The binding site on bS6, a protein of the bacterial small ribosomal subunit, poses a mixed chemical problem. Its strands expose greasy side chains such as Val10, Trp46, Met92 and Val94 alongside the charged Glu8 and Arg90. A loop carrying Ala52 and Tyr53 and a helix carrying Val99 and Leu100 extend the surface. A binder has to cover the nonpolar patches without leaving those charges unpartnered.

Target sequence: MANSKLYELVILFNPNAEEEKIDALMKRIHDLISKSSGELLKSDNWGKKRLAYTIDDLREAIYIYDEFRLPTSVVAEVDRILKISEIVIRHMIVKKPDVLQKAALSAEKEDNQSKEGETDSNEQVQ

Starting design, a 66-residue helical minibinder: MIIFSEETIRRELRRAVRAGETSPAIVFLYLLQQSKPPSDEAFEWLRANWDRILDIFEEVIREEAQ

Structure prediction before any mutation:
């Protein structure tokens, strides 16, 4: 297994930004994910939404949500691209909890959960 | 400065998980809305403390699955 983890990214764009520029930045991010052995799982445009607080005199932003798998070492590059982008007001990249990382494998357990090799008190009807 | 107590974080996370919301990003935005007031300071606090918040999140998910 590579060092890949599941992440979520929310980008808050200046609501006055041109759609073409937003699309170009998102393509740049998605291409980076793909070429870095990652996988884009979901990309949703949530549209224009009210901000929780005023940012740079703006009261709303265009929200885009991505879910992806990516090596942790590459996440910093995604963060850097977003930090320097003029049309990005705020962004957040958050790792999914470890319990959700494992659940992505399917219903059938790949790991043998019996603790073979340990003689613990897991006896009798349990 | 502490924007949220651990008790407040756990309570809000429990509410979210019970409502079926386990997306960390959506939870982040929700917590920001619940801050008093929402602000850049609250945003950066959540960012800076997210590893700890993730630990609590995982605990709550496990609790609610039982």
């Amino acid at each position: 297994m590579a060092n890949s983890k599941l992440y979520e990214l929310v980008i808050l764009f200046n609501p006055n930004a041109e759609e073409e520029k937003i699309d170009a930045l998102m393509k740049r991010i998605h291409d980076l994910i793909s070429k870095s052995s990652g996988e884009l799982l979901k990309s949703d445009n949530w549209g224009k939404k009210r901000l929780a607080y005023t940012i740079d005199d703006l009261r709303e932003a265009i929200y885009i949500y991505d879910e992806f798998r990516l090596p942790t070492s590459v996440v910093a590059e995604v963060d850097r691209i977003l930090k320097i982008s003029e049309i990005v007001i705020r962004h957040m990249i958050v790792k999914k909890p470890d319990v959700l990382q494992k659940a992505a494998l399917s219903a059938e357990k790949e790991d043998n959960q019996s603790k073979e090799g340990e003689t613990d008190s897991n006896e009798q009807v349990q | 400065m502490i924007i949220f107590s651990e008790e407040t974080i756990r309570r809000e996370l429990r509410r979210a998980v019970r409502a079926g919301e386990t997306s960390p990003a959506i939870v982040f935005l929700y917590l920001l809305q619940q801050s008093k007031p929402p602000s850049d300071e609250a945003f950066e606090w959540l960012r800076a403390n997210w590893d700890r918040i993730l630990d609590i999140f995982e605990e709550v998910i496990r609790e609610e699955a039982q």

All structures and binding effects described here were computed, and none was measured.

Round 1 changed the binder's Ala25 to Ser. In the second helix, the alanine lay against the target's Glu8 and Tyr65 and made a backbone hydrogen bond to Glu8. Predicted affinity was essentially unaltered. Serine added a hydrogen bond to Glu8 but lost Tyr65, and the new bond may only have repaid the cost of shedding water. Ala25 stayed.

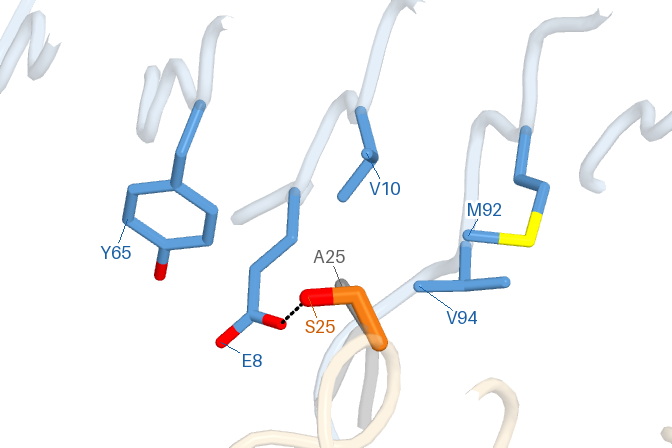
Ala25 to Ser near the target's Glu8 and Tyr65, with the old side chain gray, the new one orange and target residues blue. Here and below, any dashes link polar atoms that lie close in one sampled model; the text follows the consensus of the predictions, so the two can differ.

Round 2 changed Ile61 to Val in the binder's third helix, where isoleucine touched the target's Val99 and Leu100. On this prediction, the edit would make binding stronger, and it was kept. Valine touched only Leu100, and the pose shifted. The binder's Pro24 and Phe57 traded the target's Pro97 for Leu100, and its Glu58 was no longer close to the like-charged Asp98. The smaller side chain probably allowed a more comfortable fit.

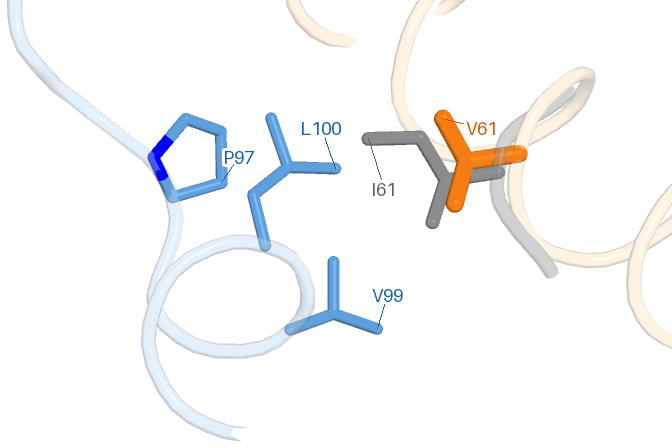
Ile61 to Val beside the target's Pro97, Val99 and Leu100.

Round 3 changed Glu58 to Val in the same helix, where glutamate rested on the target's Pro97 and Val99. The variant might well bind more tightly than the best design so far, according to the model, and it was carried forward. Valine kept both contacts, and a hydrocarbon side chain likely suited these nonpolar partners better than a carboxylate did.

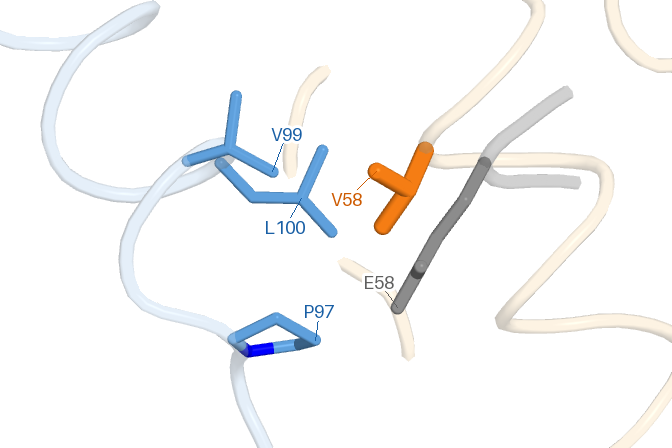
Glu58 to Val beside the target's Pro97, Val99 and Leu100.

Round 4 combined Thr22 to Tyr, Phe28 to Lys and Arg62 to Glu. The binder's loop residue Thr22 grazed the target's Lys96, Leu100, Ala103 and Ala104, while Phe28 sat on Met92 and Arg62 brushed Val99. The prediction placed the trio above the best design so far, and all three were kept. Tyr22 settled on Ala103 and Ala104, Lys28 retained Met92, and Glu62 still only brushed Val99. The binder's Leu29 and Phe43 also picked up Val10 and Met92, respectively. Broader nonpolar coverage may have helped, but no single edit could be credited.

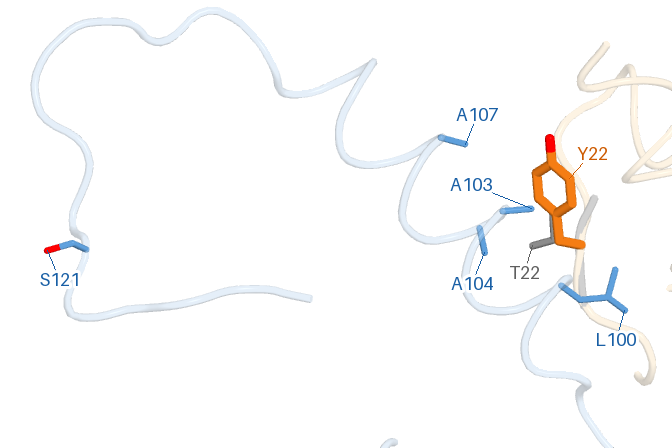
Thr22 to Tyr near the target's Leu100, Ala103, Ala104 and Ala107.

Round 5 changed the binder's Tyr22 to Lys, replacing the ring that covered the target's Ala103 and Ala104. According to the prediction, this made the binder much worse at holding the target. Lysine found no lasting partner, and the binder's Leu29 and Phe43 lost Trp46 and Arg90, respectively. A flat ring probably suited the small alanines better than a flexible, charged chain, and Tyr22 stayed.

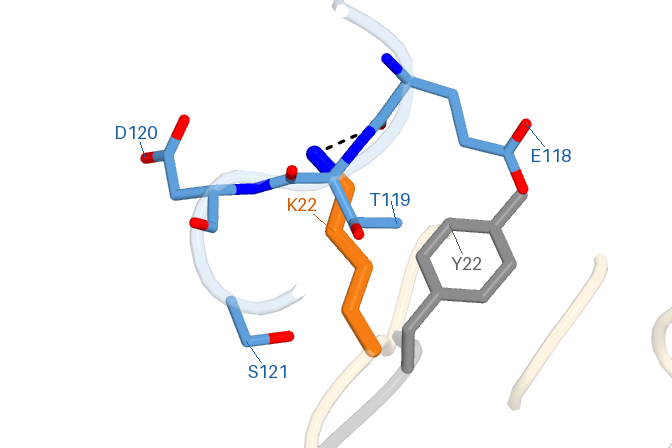
Tyr22 to Lys near the target's Glu118, Thr119, Asp120 and Ser121, with the old binder laid onto the new pose.

Round 6 combined Glu12 to Ile, Tyr30 to Lys and Arg47 to Glu, one in each binder helix. None of the old residues held steadily to the target. Predicted binding stayed about level, and the edits were not kept. The replacements also stayed off the interface, which likely explained the indifference.

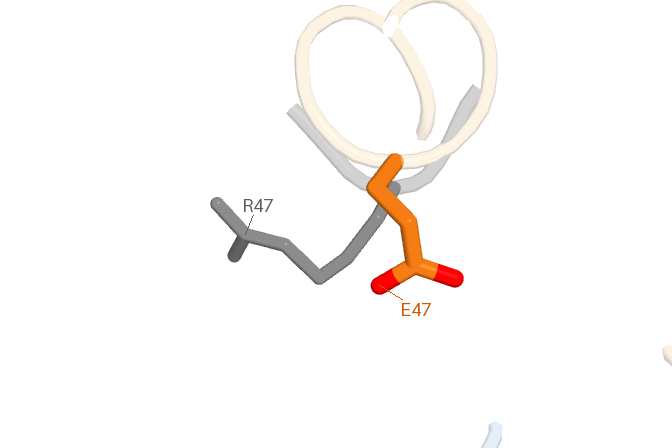
Arg47 to Glu, with no target residue close enough to be drawn.

Round 7 changed the binder's Ala25 to Ile. By then the alanine touched only the target's Glu8, with its backbone hydrogen bond intact. Computed affinity was about the same. Isoleucine preserved that bond and also reached Leu9, Val10, Tyr65, Met92 and Val94. The contacts did not explain why so much extra packing brought no gain, and alanine was retained.

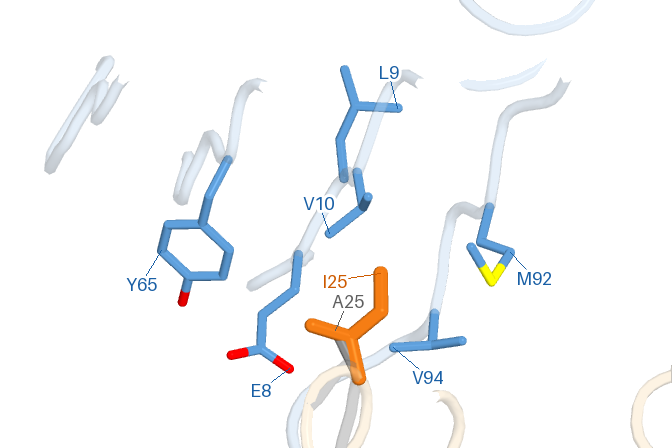
Ala25 to Ile among the target's Glu8, Leu9, Val10, Tyr65, Met92 and Val94.

Round 8 changed the binder's Val61 to Asp, at its contact with the target's Leu100. On this prediction, binding would be far weaker, and the edit was dropped. The variant could not be placed reliably on the target. Isoleucine and valine had both been accommodated here, so the likely problem was a charge pressed against leucine.

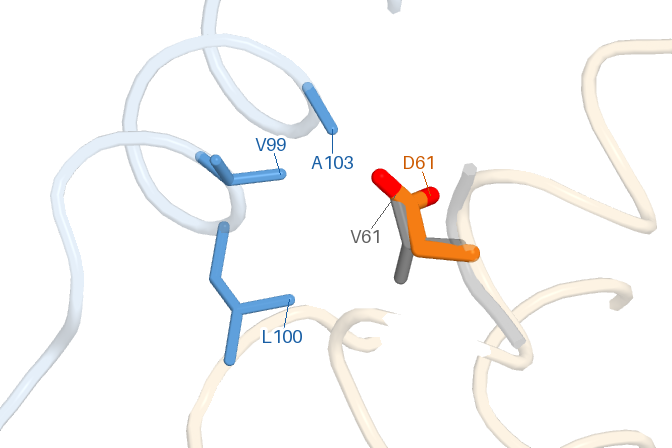
Val61 to Asp near the target's Val99, Leu100 and Ala103, with the variant laid onto the earlier design's pose.

Round 9 changed Ile26 to Ala in the binder's second helix, where isoleucine leaned on the target's Trp46. The modelled variant might well bind far less tightly than the best design so far, and it was set aside. No dependable binding arrangement emerged. A methyl group was probably too short to cover the indole ring.

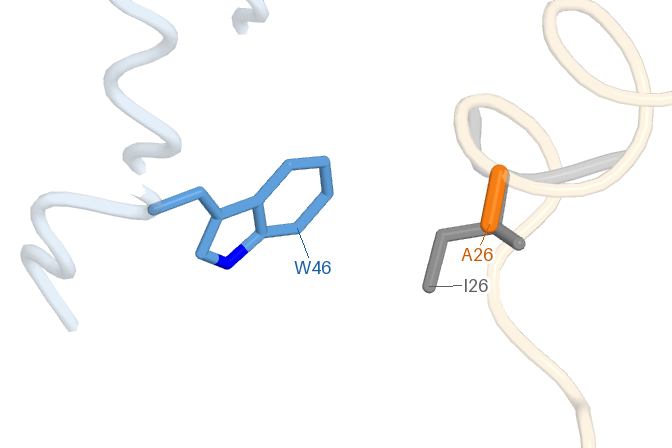
Ile26 to Ala beside the target's Trp46.

Round 10 changed Pro38 to Ile in the loop between the binder's second and third helices, where proline nestled against the target's Ala52 and Tyr53. The calculation put the variant well below the best design so far, so proline stayed. Isoleucine only skimmed Tyr53. Although the binder's Ala25 gained Val94, its Leu32 lost Ala52 and Tyr53, and its Leu29 lost Trp46. Proline's rigid ring may have shaped the loop in a way that another greasy residue could not.

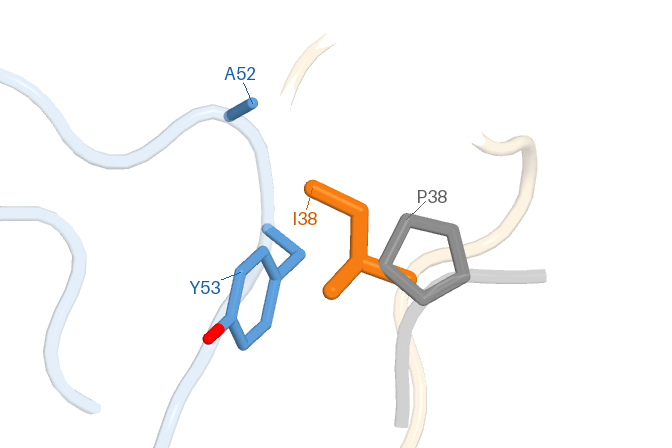
Pro38 to Ile beside the target's Ala52 and Tyr53.

Round 11 combined Ser23 to Glu, Lys28 to Glu and Leu54 to Val. The binder's Ser23 hydrogen-bonded to the target's Glu8, Lys28 lay on Met92, and Leu54 touched Pro97. According to the prediction, the set left the binder far less able to hold the target, and it was discarded. The complex had no trustworthy geometry. Replacing a hydrogen-bond donor with an acid beside Glu8 was a plausible cause, though the edits were not separated.

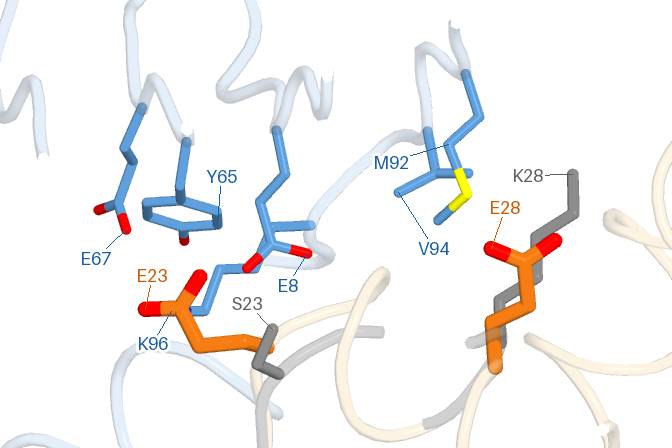
Ser23 to Glu and Lys28 to Glu near the target's Glu8, Met92 and Val94, with the variant laid onto the earlier design's pose.

Round 12 combined Leu29 to Glu, Asp40 to Ala and Leu54 to Ala. The binder's Leu29 covered the target's Val10, Trp46 and Met92, and Leu54 met Pro97. Asp40 lay against Tyr53, hydrogen-bonded to it and formed a salt bridge with Arg90. Predicted binding dropped sharply, and none of the edits was kept. In a shifted pose, Glu29 paired with Arg90 but gave up the greasy patch. Ala40 retained only packing on Tyr53, Ala54 hardly reached Pro97, and the binder's Pro38 lost Tyr53. The new salt bridge apparently could not offset these combined losses.

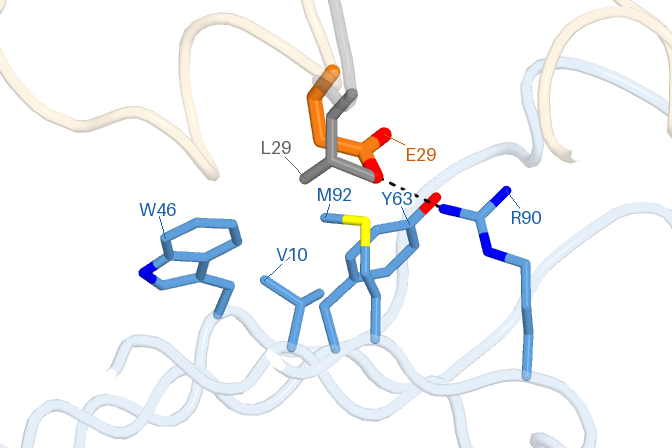
Leu29 to Glu among the target's Val10, Trp46, Tyr63, Arg90 and Met92.

Round 13 changed the binder's Ser39 to Thr, at a loop position in light contact with the target's Tyr53. Predicted affinity was badly compromised, so serine stayed. Threonine made no persistent contact, the binder's Leu32 lost Ala52 and Tyr53, and its Asp40 lost the hydrogen bond to Tyr53. The added methyl may have disturbed the loop and displaced these neighbors.

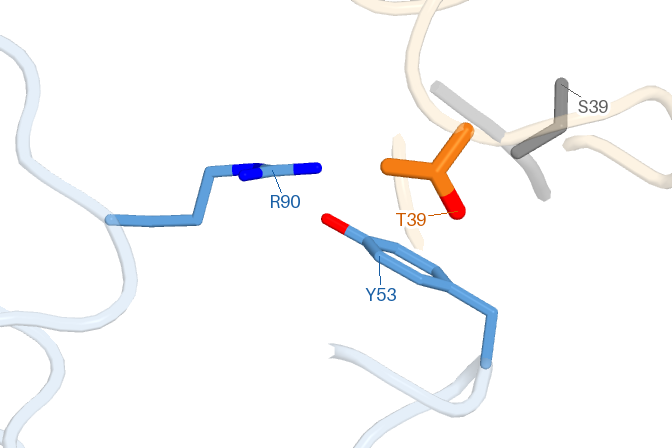
Ser39 to Thr near the target's Tyr53 and Arg90.

Round 14 combined Ser23 to Glu, Leu29 to Val and Phe43 to His. The binder's Ser23 bonded to the target's Glu8, Leu29 spanned Val10, Trp46 and Met92, and Phe43 rested on Arg90 and Met92. On this prediction, the edits would greatly weaken binding, and they were dropped. No convincing placement was found. Repulsion from Glu8, a shorter reach at 29 and a more polar ring at 43 could each have contributed.

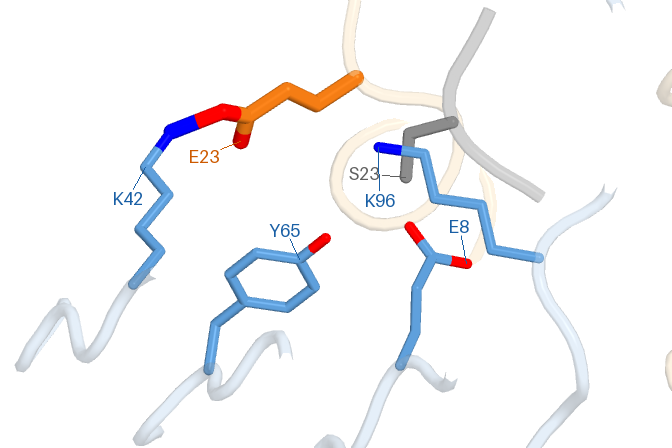
Ser23 to Glu near the target's Glu8, Lys42, Tyr65 and Lys96.

Round 15 changed Phe57 to Tyr in the binder's third helix, where the ring lay on the target's Leu100. The variant was expected to bind much less tightly than the best design so far and was not adopted. Its position on the target was uncertain. The extra hydroxyl may have lacked room or a polar partner.

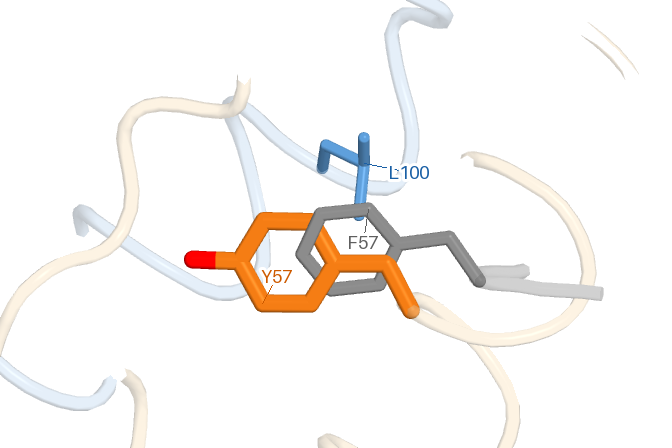
Phe57 to Tyr beside the target's Leu100.

Round 16 changed the binder's Leu54 to Phe, at its contact with the target's Pro97. The prediction placed it far below the best design so far, and leucine stayed. The model gave no reliable complex, possibly because the rigid ring was too bulky for this spot.

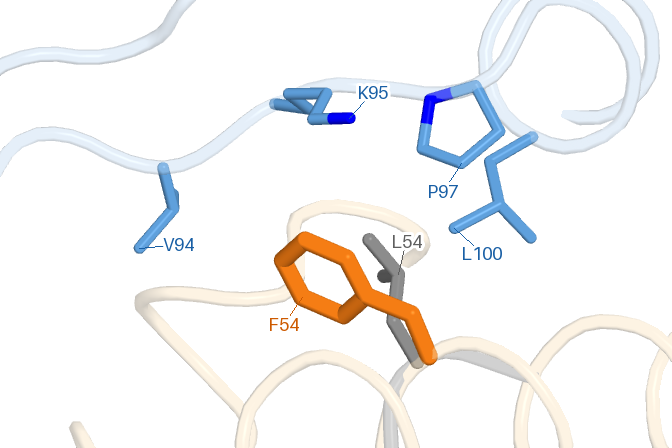
Leu54 to Phe near the target's Val94, Lys95, Pro97 and Leu100, with the variant laid onto the earlier design's pose.

The best design overall came from round 4 and carried Thr22 to Tyr, Phe28 to Lys, Glu58 to Val, Ile61 to Val and Arg62 to Glu. Its interface was modelled with confidence, and its predicted binding was far better than that of the starting design.

Final sequence: MIIFSEETIRRELRRAVRAGEYSPAIVKLYLLQQSKPPSDEAFEWLRANWDRILDIFVEVVEEEAQ

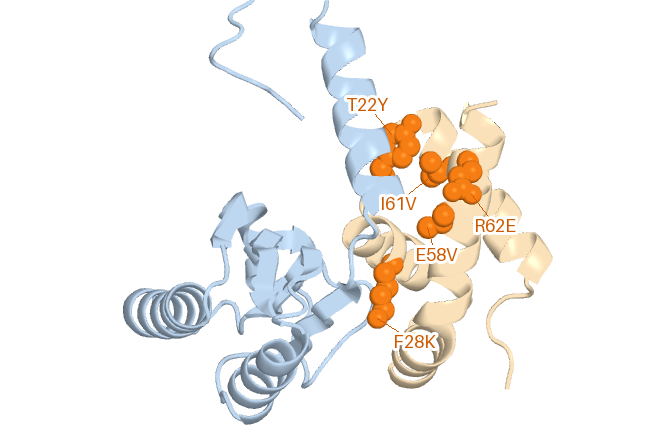
The final complex, with the target pale blue, the binder pale orange and the side chains that differ from the start as orange spheres.

Along the target's stretch from Pro97 to Ala104, the predictions favored closely fitted, largely nonpolar binder residues: Leu54 and Val58 on Pro97, Phe57 and Val61 on Leu100, and Tyr22 across the two alanines. Over the strands they favored the reach of the binder's Ile26 to Trp46 and retained Leu29 on Val10, Trp46 and Met92, with Phe43 on Arg90 and Met92. Beside the target's Ala52 and Tyr53, they favored an undisturbed binder loop with Pro38 and Ser39. The target's charges were met by a hydrogen-bond donor, Ser23 at Glu8, and an acid, Asp40 at Arg90. The binder's positions 23, 29, 40 and 43 were only changed in combinations, so their individual weight remained uncertain.

Binder position 25 accepted Ala, Ser or Ile with little predicted difference. The predictions argued against charge at binder positions 22 and 61, a small side chain at 26, an aromatic ring at 54, a hydroxyl at 57 and branched replacements at 38 and 39, and more tentatively against an acid facing the target's Glu8.